Side-chain swaps in an antibody Fv directed at an HMA domain-containing protein

A surface rich in serine, lysine and glutamate offers a binder little hydrophobic area to bury, and each polar group that loses its water needs a new partner. This is the problem posed by the HMA domain-containing protein from Planctomycetota bacterium, at a site spanning a helix, a loop and an adjacent strand. The structures and effects on binding described here are plausible computed guesses, not measurements.

Target sequence: MSIYKLTNLESNTPKKEQEKLSSALNKLSGVTSSKLSPERKEFSLECSGTAPSFDAVKSACTGAGFQLQPQADKQPQGQQQKQK

Starting Fv: VH: QVQLQESGPGLVKPSETLSLTCTVSGGSISSSNYYWGWIRQPPGKGLEWIGSIYYSGSTYYNPSLKSRVTISVDTSKNQFSLKMNSMTAADTAVYYCARLIPQIIIFDLPQPKVFVDYWGQGTLVTVSS VL: QSALTQPPSVSGAPGQRVAISCTGSSANIGDNNLVHWYQQLPRTAPKLLIYGTAKRASGVPDRFSGSQSGTSASLVITGLQPEDEADYFCQSNDDSLHAAVFGTGTKVTVL

The two are predicted to dock like this:
């Protein structure tokens, strides 16, 4: 499970716009579900197999009208683990 | 491997209540990642969603059946159940329990948007005098 | 009541391509409502085939593909095999009913 932050997700963002974002994320390879937390400006993804790249997630967010914040603290490349 | 198995009577008289139980093995019903559902299929016909339950006890029902359906969960037995009142011949069907993935989870939605990742084997329920 | 509309049957010879349509409305197929597909072999329970419009479930061969456009979705089987003879159901979620909804089902016959 990975947590992502958005600059323009608000508690009053219409549910239809939140659903549009979630649907775009659920079209990404490896994603099985998405959970939005507008009060925290966050979403999380559940994945099966290989998770989508940060750039793929960013593009899906942009296409749905949302701006993904850069990851402030990425794990070093050698410590990244594949999802089975 | 998660497995789901329906149990209950195969024959119900008209106007009586159907009671079915689904036993989950190879996984926990208390998982926050899944909903648990009931789906039926009249012989030779299509599929109809009946309803679902989340481990916290929240229930979601097909509006056409809501007045006579109750779904419950017993986490200590790793089971969930269906009760359907006022059975008629039109309710004759194979009844499936199911594990549902909530593909889209948004706080305060009336129902999560789901798909089925595991189905039970199904149990035929005949409504006959 | 509400169901997604599918053709009752389609057929093809081994090796051919068949396509199954799934037609809904703006309430149940669109940007906010993705389509999933199930295969039901004779006298068995359905099993997940395609989820999230186009993603294949584990063990599903790549000759199965899904797509979605407007208020419709499509399942395509290429290289049709005898074991593909089954009933196929689409499924989505309906915003007006607040319920999961299934398609009417399509029987695929391999000639």
């Amino acid at each position: 499970m990975s947590i992502y932050k958005l600059t323009n997700l608000e508690s009053n963002t219409p549910k239809k716009e939140q659903e549009k974002l979630s649907s775009a994320l659920n079209k990404l390879s490896g994603v099985t579900s998405s959970k939005l937390s507008p009060e925290r400006k966050e979403f999380s993804l559940e994945c099966s197999g290989t998770a989508p790249s940060f750039d793929a997630v960013k593009s899906a967010c942009t296409g749905a009208g949302f701006q993904l914040q850069p990851q402030a603290d990425k794990q070093p490349q050698g410590q990244q683990q594949k999802q089975k | 491997q998660v497995q789901l198995q329906e149990s209950g009577p195969g024959l119900v008289k008209p106007s009586e209540t159907l009671s079915l139980t689904c036993t989950v093995s190879g996984g926990s019903i208390s998982s926050s990642n899944y909903y648990w559902g009931w789906i039926r299929q009249p012989p030779g016909k299509g599929l109809e969603w009946i309803g679902s339950i989340y481990y916290s006890g929240s229930t979601y029902y097909n509006p056409s059946l809501k007045s006579r359906v109750t779904i419950s969960v017993d986490t200590s037995k790793n089971q969930f159940s269906l009760k359907m009142n006022s059975m008629t011949a039109a309710d004759t069907a194979v009844y499936y329990c199911a594990r549902l993935i909530p593909q889209i989870i948004i706080f305060d939605l009336p129902q999560p948007k789901v798909f089925v990742d595991y189905w039970g084997q199904g149990t035929l329920v005949t409504v006959s005098s | 009541q509400s169901a997604l509309t599918q053709p009752p049957s389609v057929s093809g010879a081994p090796g051919q391509r068949v396509a199954i349509s799934c037609t809904g409305s703006s309430a149940n197929i669109g940007d906010n409502n993705l389509v999933h597909w199930y295969q039901q072999l004779p006298r068995t329970a359905p099993k997940l085939l395609i989820y999230g419009t186009a993603k294949r479930a584990s063990g599903v061969p790549d000759r199965f593909s899904g797509s979605q456009s407007g208020t419709s979705a499509s399942l395509v089987i290429t290289g049709l095999q005898p074991e593909d003879e089954a009933d196929y159901f689409c499924q989505s979620n309906d915003d007006s009913l607040h319920a999961a909804v299934f398609g009417t089902g399509t029987k695929v016959t391999v000639l």

Numbering is sequential along each chain. Antibody residues carry the prefix VH or VL, and all others belong to the target. At the start, CDR-H3 lies against the target helix and pairs with the strand backbone at S34 and L36, while VL meets the helix and the following loop. Each mutant is made from, and compared with, the best design so far, called the reference.

(1) VH I104N is predicted to impair binding. In CDR-H3, the isoleucine rests against S22 and S23 of the target helix, whereas asparagine reaches only S22. A backbone hydrogen bond between VL D31 and S23 also disappears. Nonpolar bulk may cover this stretch of helix better than a small amide, despite the polar neighbors. The starting design remains the reference.

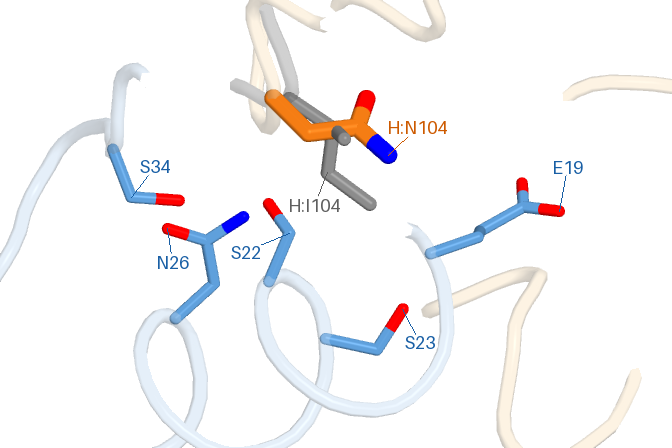
VH I104N is shown with the old side chain in gray, the new one in orange and target E19, S22, S23, N26 and S34 in blue. Here and below, any dashes link polar atoms that lie close in one sampled model; the description keeps to bonds found in a majority of the models.

(2) VH L109H/K113R ranks lower and is set aside. In the reference, VH L109 lies against K15 and E19, and VH K113 forms a salt bridge with E19. The mutant cannot be placed reliably on the target, although arginine preserves the positive charge. The effects of the two CDR-H3 swaps cannot be separated.

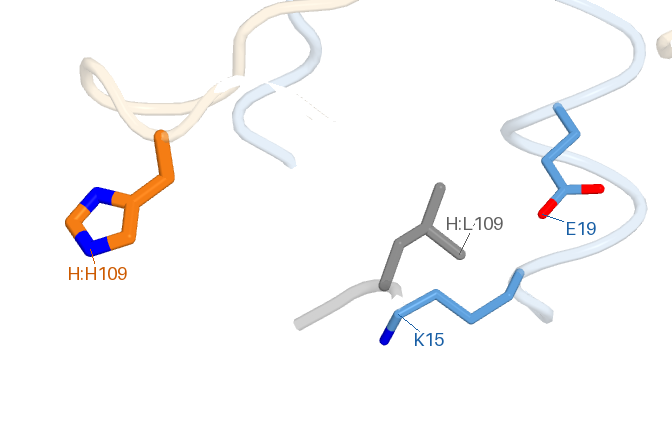
VH L109H is overlaid on the reference pose beside target K15 and E19.

(3) VH I105F is predicted to improve binding greatly and becomes the reference. Both residues lie against K35 and make main-chain hydrogen bonds with S34 and L36, so the differences arise nearby. VH F107 now pairs with the L36 backbone, VH N33 in CDR-H1 hydrogen-bonds to K35, and VH I106 trades L36 for P38, while VH Q103 loses its packing against N26. The ring may settle along the lysine's aliphatic stem in a way that extends the strand pairing.

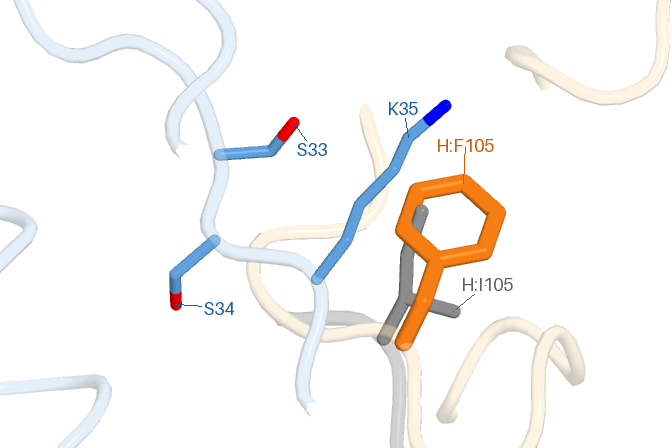
VH I105F is shown with target S33, S34 and K35.

(4) VL N32D is computed to be strongly unfavorable and is dropped. This CDR-L1 asparagine hydrogen-bonds to the K16 backbone, contacts E19 and K20, and has a backbone hydrogen bond with S23. The aspartate mutant has no dependable binding mode. A likely reason is that a carboxylate cannot donate the amide's hydrogen bond and brings negative charge close to E19.

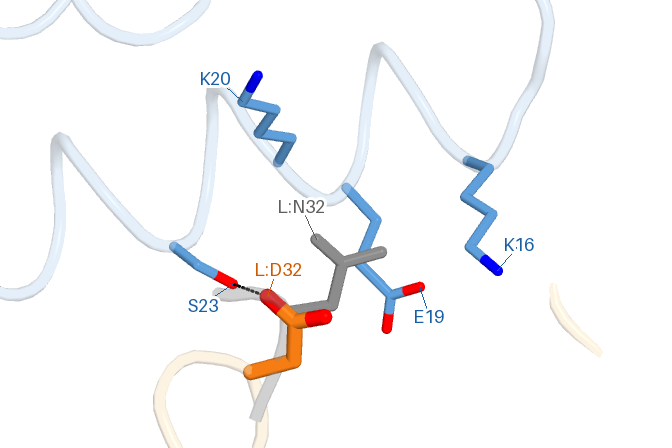
VL N32D is shown with target K16, E19, K20 and S23.

(5) With VH F107K, the modelled interface deteriorates. Phenylalanine covers P38 and E39 while its main chain pairs with L36, but lysine merely grazes K15. The bond from VH N33 to K35 and the contact of VH I106 with P38 are also lost, despite some new packing on the helix. The ring, which is retained, probably anchors this end of the paired segment.

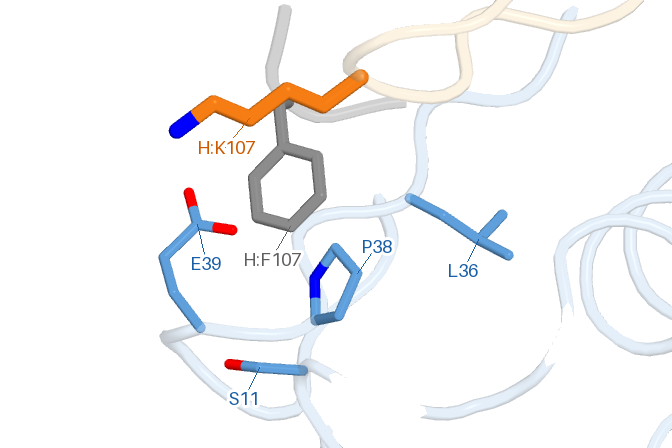
VH F107K is shown with target S11, L36, P38 and E39.

(6) VL L34Y is predicted to be highly damaging and is not kept. The CDR-L1 leucine fits against S23, N26 and K27 at the end of the helix. With tyrosine the placement of the Fv becomes uncertain, perhaps because a long, rigid ring cannot reproduce that compact fit.

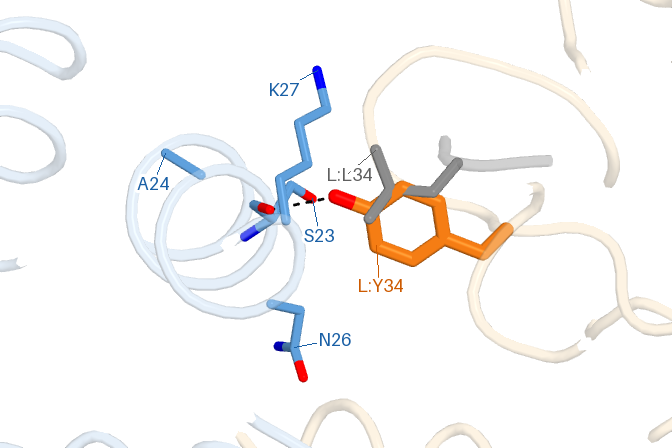
VL L34Y is shown with target S23, A24, N26 and K27.

(7) VL L34Q ranks far lower than the reference. Glutamine only brushes S23, N26 and K27, and the VH contacts rearrange, with VH N33 releasing K35 and VH I106 moving from P38 to E19 and L36. Together with the tyrosine mutant, this suggests a preference for a compact, nonpolar side chain. Leucine stays.

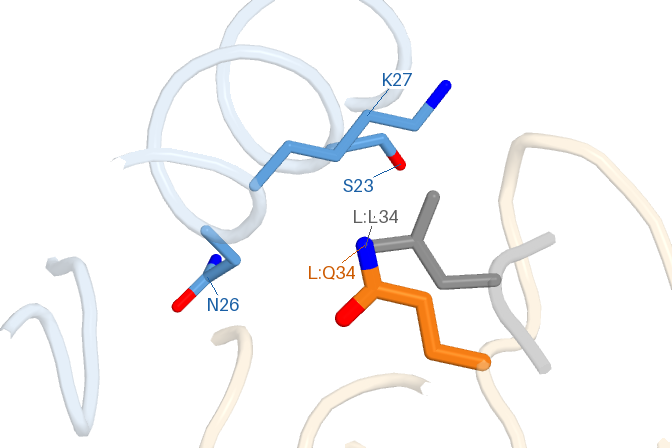
VL L34Q is shown with target S23, N26 and K27.

(8) VL D95E is predicted to impair binding severely and is discarded. In CDR-L3, the longer acid gains a salt bridge with K16 but remains near the like charge of E19, and VL D31 gains a bridge with K27. Meanwhile, packing is lost between VL N32 and K20, VL L34 and S23, and VH I106 and P38. The new ion pairs apparently do not repay the looser fit.

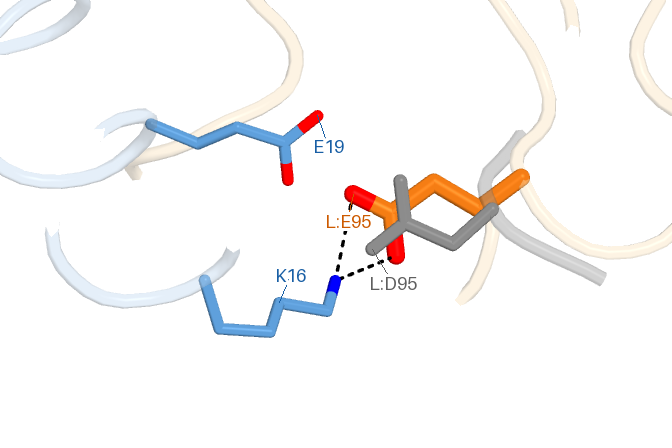
VL D95E is shown with target K16 and E19.

(9) VH P102L/I106F is computed to be very unfavorable, leaving the reference unchanged. VH P102 has only a glancing contact with S33, while VH I106 sits against Q18 and P38. No trustworthy complex emerges for the mutant. Either the loss of proline's backbone restraint or crowding by the new ring could be responsible.

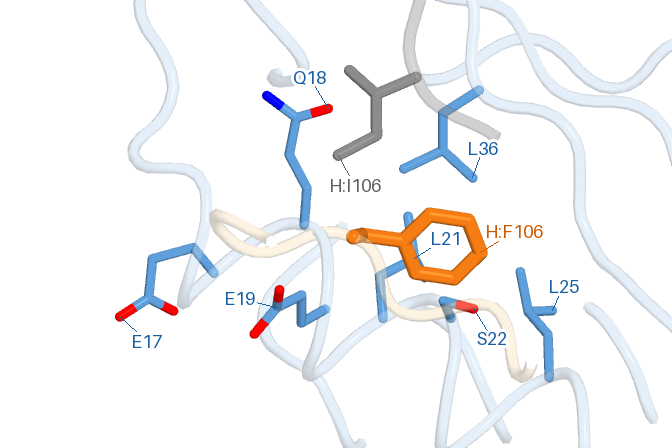
VH I106F is overlaid on the reference pose among target E17, Q18, E19, L21, S22, L25 and L36.

(10) With VH F105L/I106F, the modelled interface deteriorates sharply, and neither swap is kept. VH L105 turns toward S33 and E46, keeping its main-chain bond with S34 but not with L36. VH F106 lies on K35 instead of Q18 and P38, and VH F107 lets go of L36 and P38. Despite new contacts elsewhere, the strand pairing seems to have partly unzipped. VH I106F is common to this mutant and the previous one, which makes it suspect without isolating its effect.

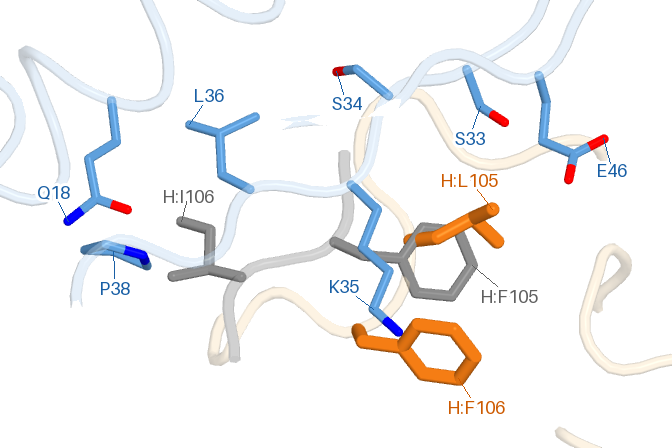
VH F105L/I106F is shown with target Q18, S33, S34, K35, L36, P38 and E46.

(11) VH I101L ranks far lower, so isoleucine stays. The original residue scarcely reaches T32, yet its isomer leaves the Fv without a well-defined position on the target. Direct contacts do not explain this, although the β-branched side chain might help to shape CDR-H3.

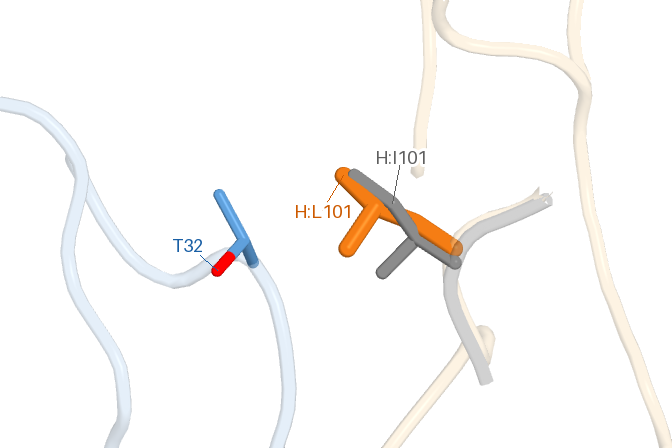
VH I101L is overlaid on the reference pose beside target T32.

(12) VH K113T is predicted to be severely damaging and is rejected. Threonine is short and neutral, so it cannot replace the lysine's salt bridge with E19, and the mutant yields no reliable complex. Compensating the charge of E19 may be especially important because the acidic VL D95 also lies close to it.

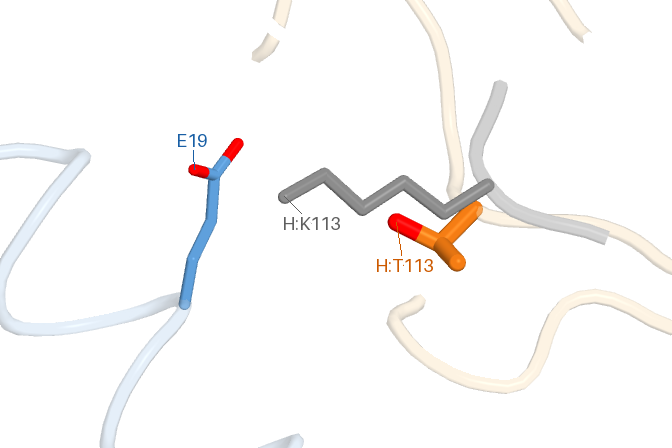
VH K113T is shown with target E19.

(13) VH I104Y/D108G is computed to be strongly favorable, and both swaps enter the reference. Tyrosine lies against E19 and S22, as isoleucine does in the preceding reference. The aspartate only skims L36, and glycine makes no persistent contact. The new hydrogen bonds form nearby, from VH Q103 to S22 and S23 and through a backbone link between VH P102 and S33, while VL D31 loses its bond with S23. The larger ring, the flexibility of glycine or the removal of a charge could each help to seat the loop, so neither swap can be credited alone.

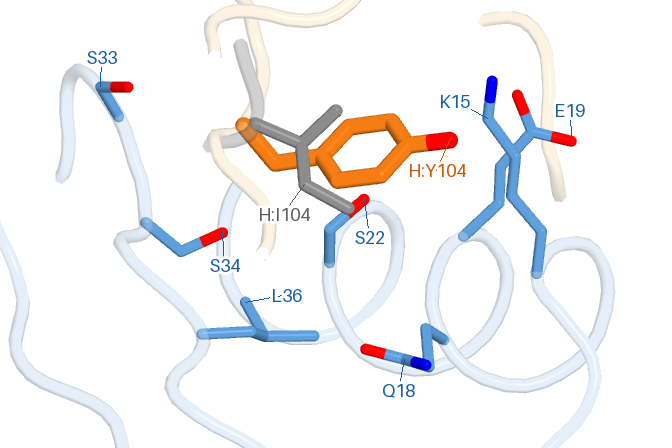
VH I104Y is shown with target K15, Q18, E19, S22, S33, S34 and L36.

(14) VL K55L is predicted to impair binding greatly and is not adopted. This CDR-L2 lysine hydrogen-bonds to the N26 backbone and leans on S29, whereas the leucine mutant has no clear docking arrangement. Carbonyl groups exposed at the end of a helix suit a positively charged donor, which probably explains why a hydrocarbon cannot substitute.

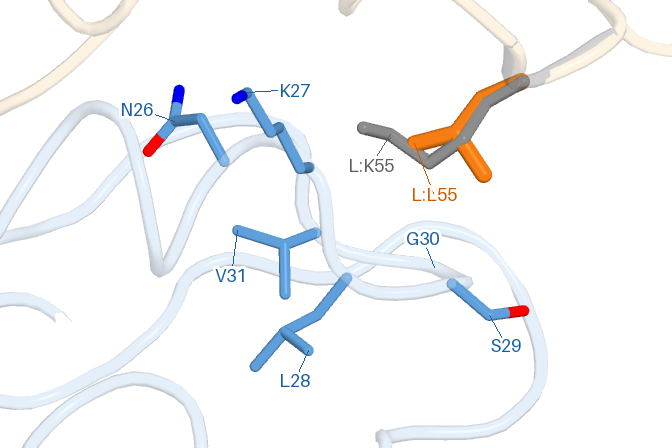
VL K55L is overlaid on the reference pose with target N26, K27, L28, S29, G30 and V31.

(15) VL H98D is predicted to be advantageous and is carried forward. Neither residue at this CDR-L3 position keeps a steady contact with the target, and the only gain is packing of VL K55 against K27. The contacts therefore explain little, though longer-range attraction to the lysines of the helix is possible.

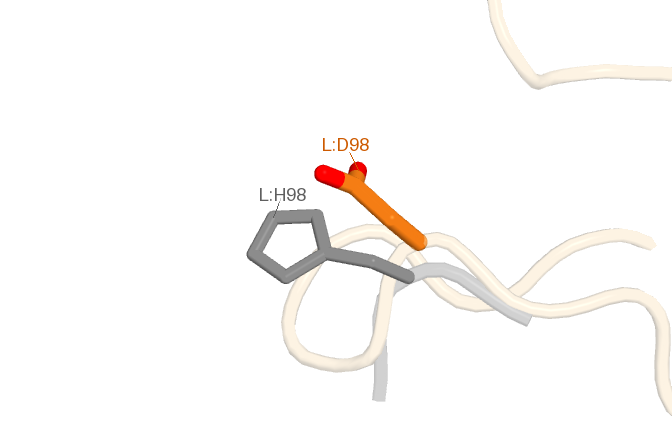
VL H98D is shown with no target residue near enough to be drawn.

(16) VL D31E is predicted to be tolerated, ranking about level with the reference. The CDR-L1 aspartate makes marginal contact with S23, while glutamate reaches K20, lies against it and forms a salt bridge. The cost of desolvating and ordering two flexible side chains may cancel that gain. Aspartate is retained.

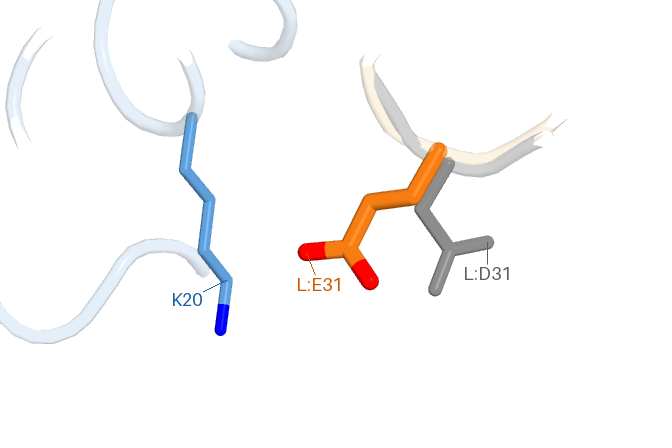
VL D31E is shown with target K20.

(17) With VH Q103P, the modelled interface deteriorates markedly, and glutamine stays. It links helix and strand, hydrogen-bonding to S22 and S23, resting on N26, and making backbone bonds with N26, S33 and S34. Proline keeps backbone bonds with N26 and S34 but loses the rest. VH Y104 also shifts from E19 toward N26, and VH K113 no longer packs against E19. The glutamine thus appears to position its neighbors as well as supplying bonds of its own.

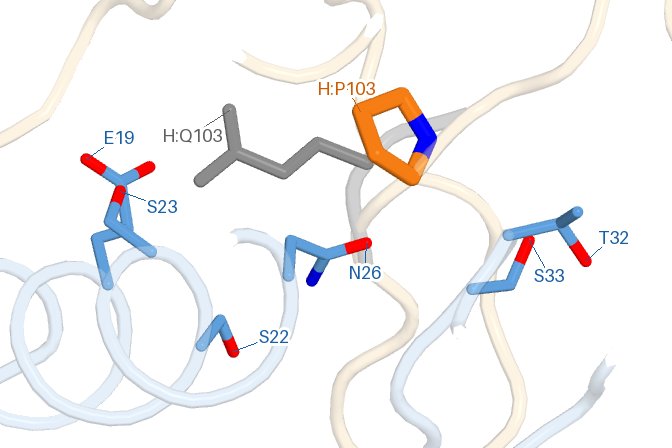
VH Q103P is shown with target E19, S22, S23, N26, T32 and S33.

(18) VH Y104F is computed to be roughly neutral, and the reference keeps tyrosine. Phenylalanine preserves the packing against E19 and S22 but lacks the hydrogen bond that tyrosine makes with E19 in the current reference. Covering the helix seems to matter more here than the hydroxyl does.

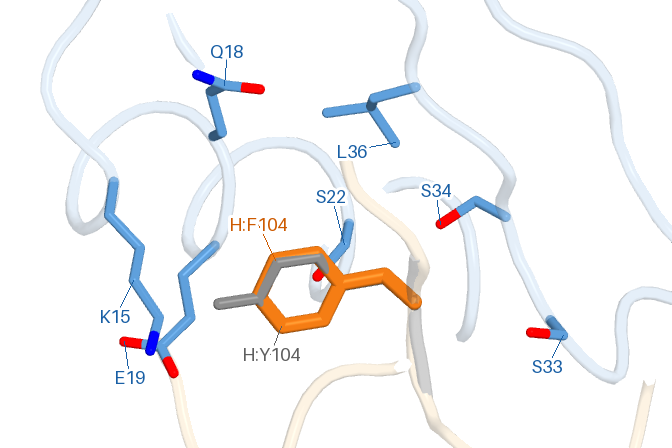
VH Y104F is shown with target K15, Q18, E19, S22, S33, S34 and L36.

The best design overall combines VH I104Y/I105F/D108G with VL H98D. It ranks far higher than the starting Fv, and its interface is predicted with confidence.

Final Fv: VH: QVQLQESGPGLVKPSETLSLTCTVSGGSISSSNYYWGWIRQPPGKGLEWIGSIYYSGSTYYNPSLKSRVTISVDTSKNQFSLKMNSMTAADTAVYYCARLIPQYFIFGLPQPKVFVDYWGQGTLVTVSS VL: QSALTQPPSVSGAPGQRVAISCTGSSANIGDNNLVHWYQQLPRTAPKLLIYGTAKRASGVPDRFSGSQSGTSASLVITGLQPEDEADYFCQSNDDSLDAAVFGTGTKVTVL

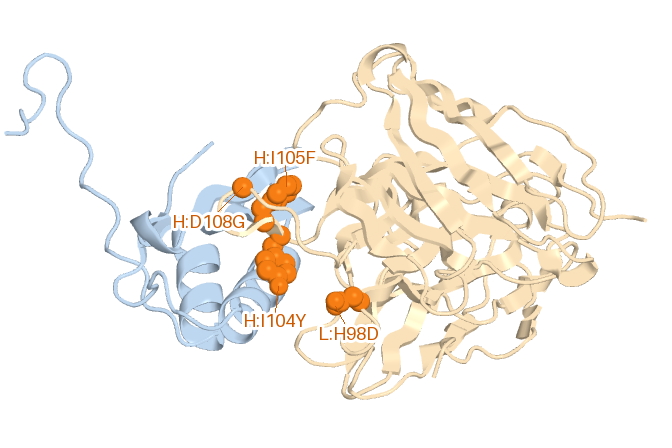
The whole final complex is shown with the target in pale blue, the Fv in pale orange and the side chains that differ from the start as orange spheres.

For this target, the predictions favor a CDR-H3 that pairs its backbone with the strand from S33 to L36 and covers the neighboring surface with large side chains. Aromatic rings suit VH 105 against K35 and VH 107 near E39, and either tyrosine or phenylalanine serves at VH 104 over E19 and S22. Glutamine at VH 103 ties helix to strand, and isoleucine is preferred to leucine at VH 101. The favored loop also has VH P102, VH I106 and VH G108, although none of these positions is varied alone.

Along the helix, the predictions favor lysine at VH 113 opposite E19, a neutral amide at VL 32, a compact hydrophobe at VL 34, and lysine at VL 55 for the backbone at the helix end. An acid is computed to help at VL 98, outside the direct interface. Swaps to avoid are those that add negative charge beside E19, remove the key hydrogen-bond donors, put polar groups at packing positions or loosen the strand pairing. An extra salt bridge to a target lysine is not by itself enough to improve predicted binding.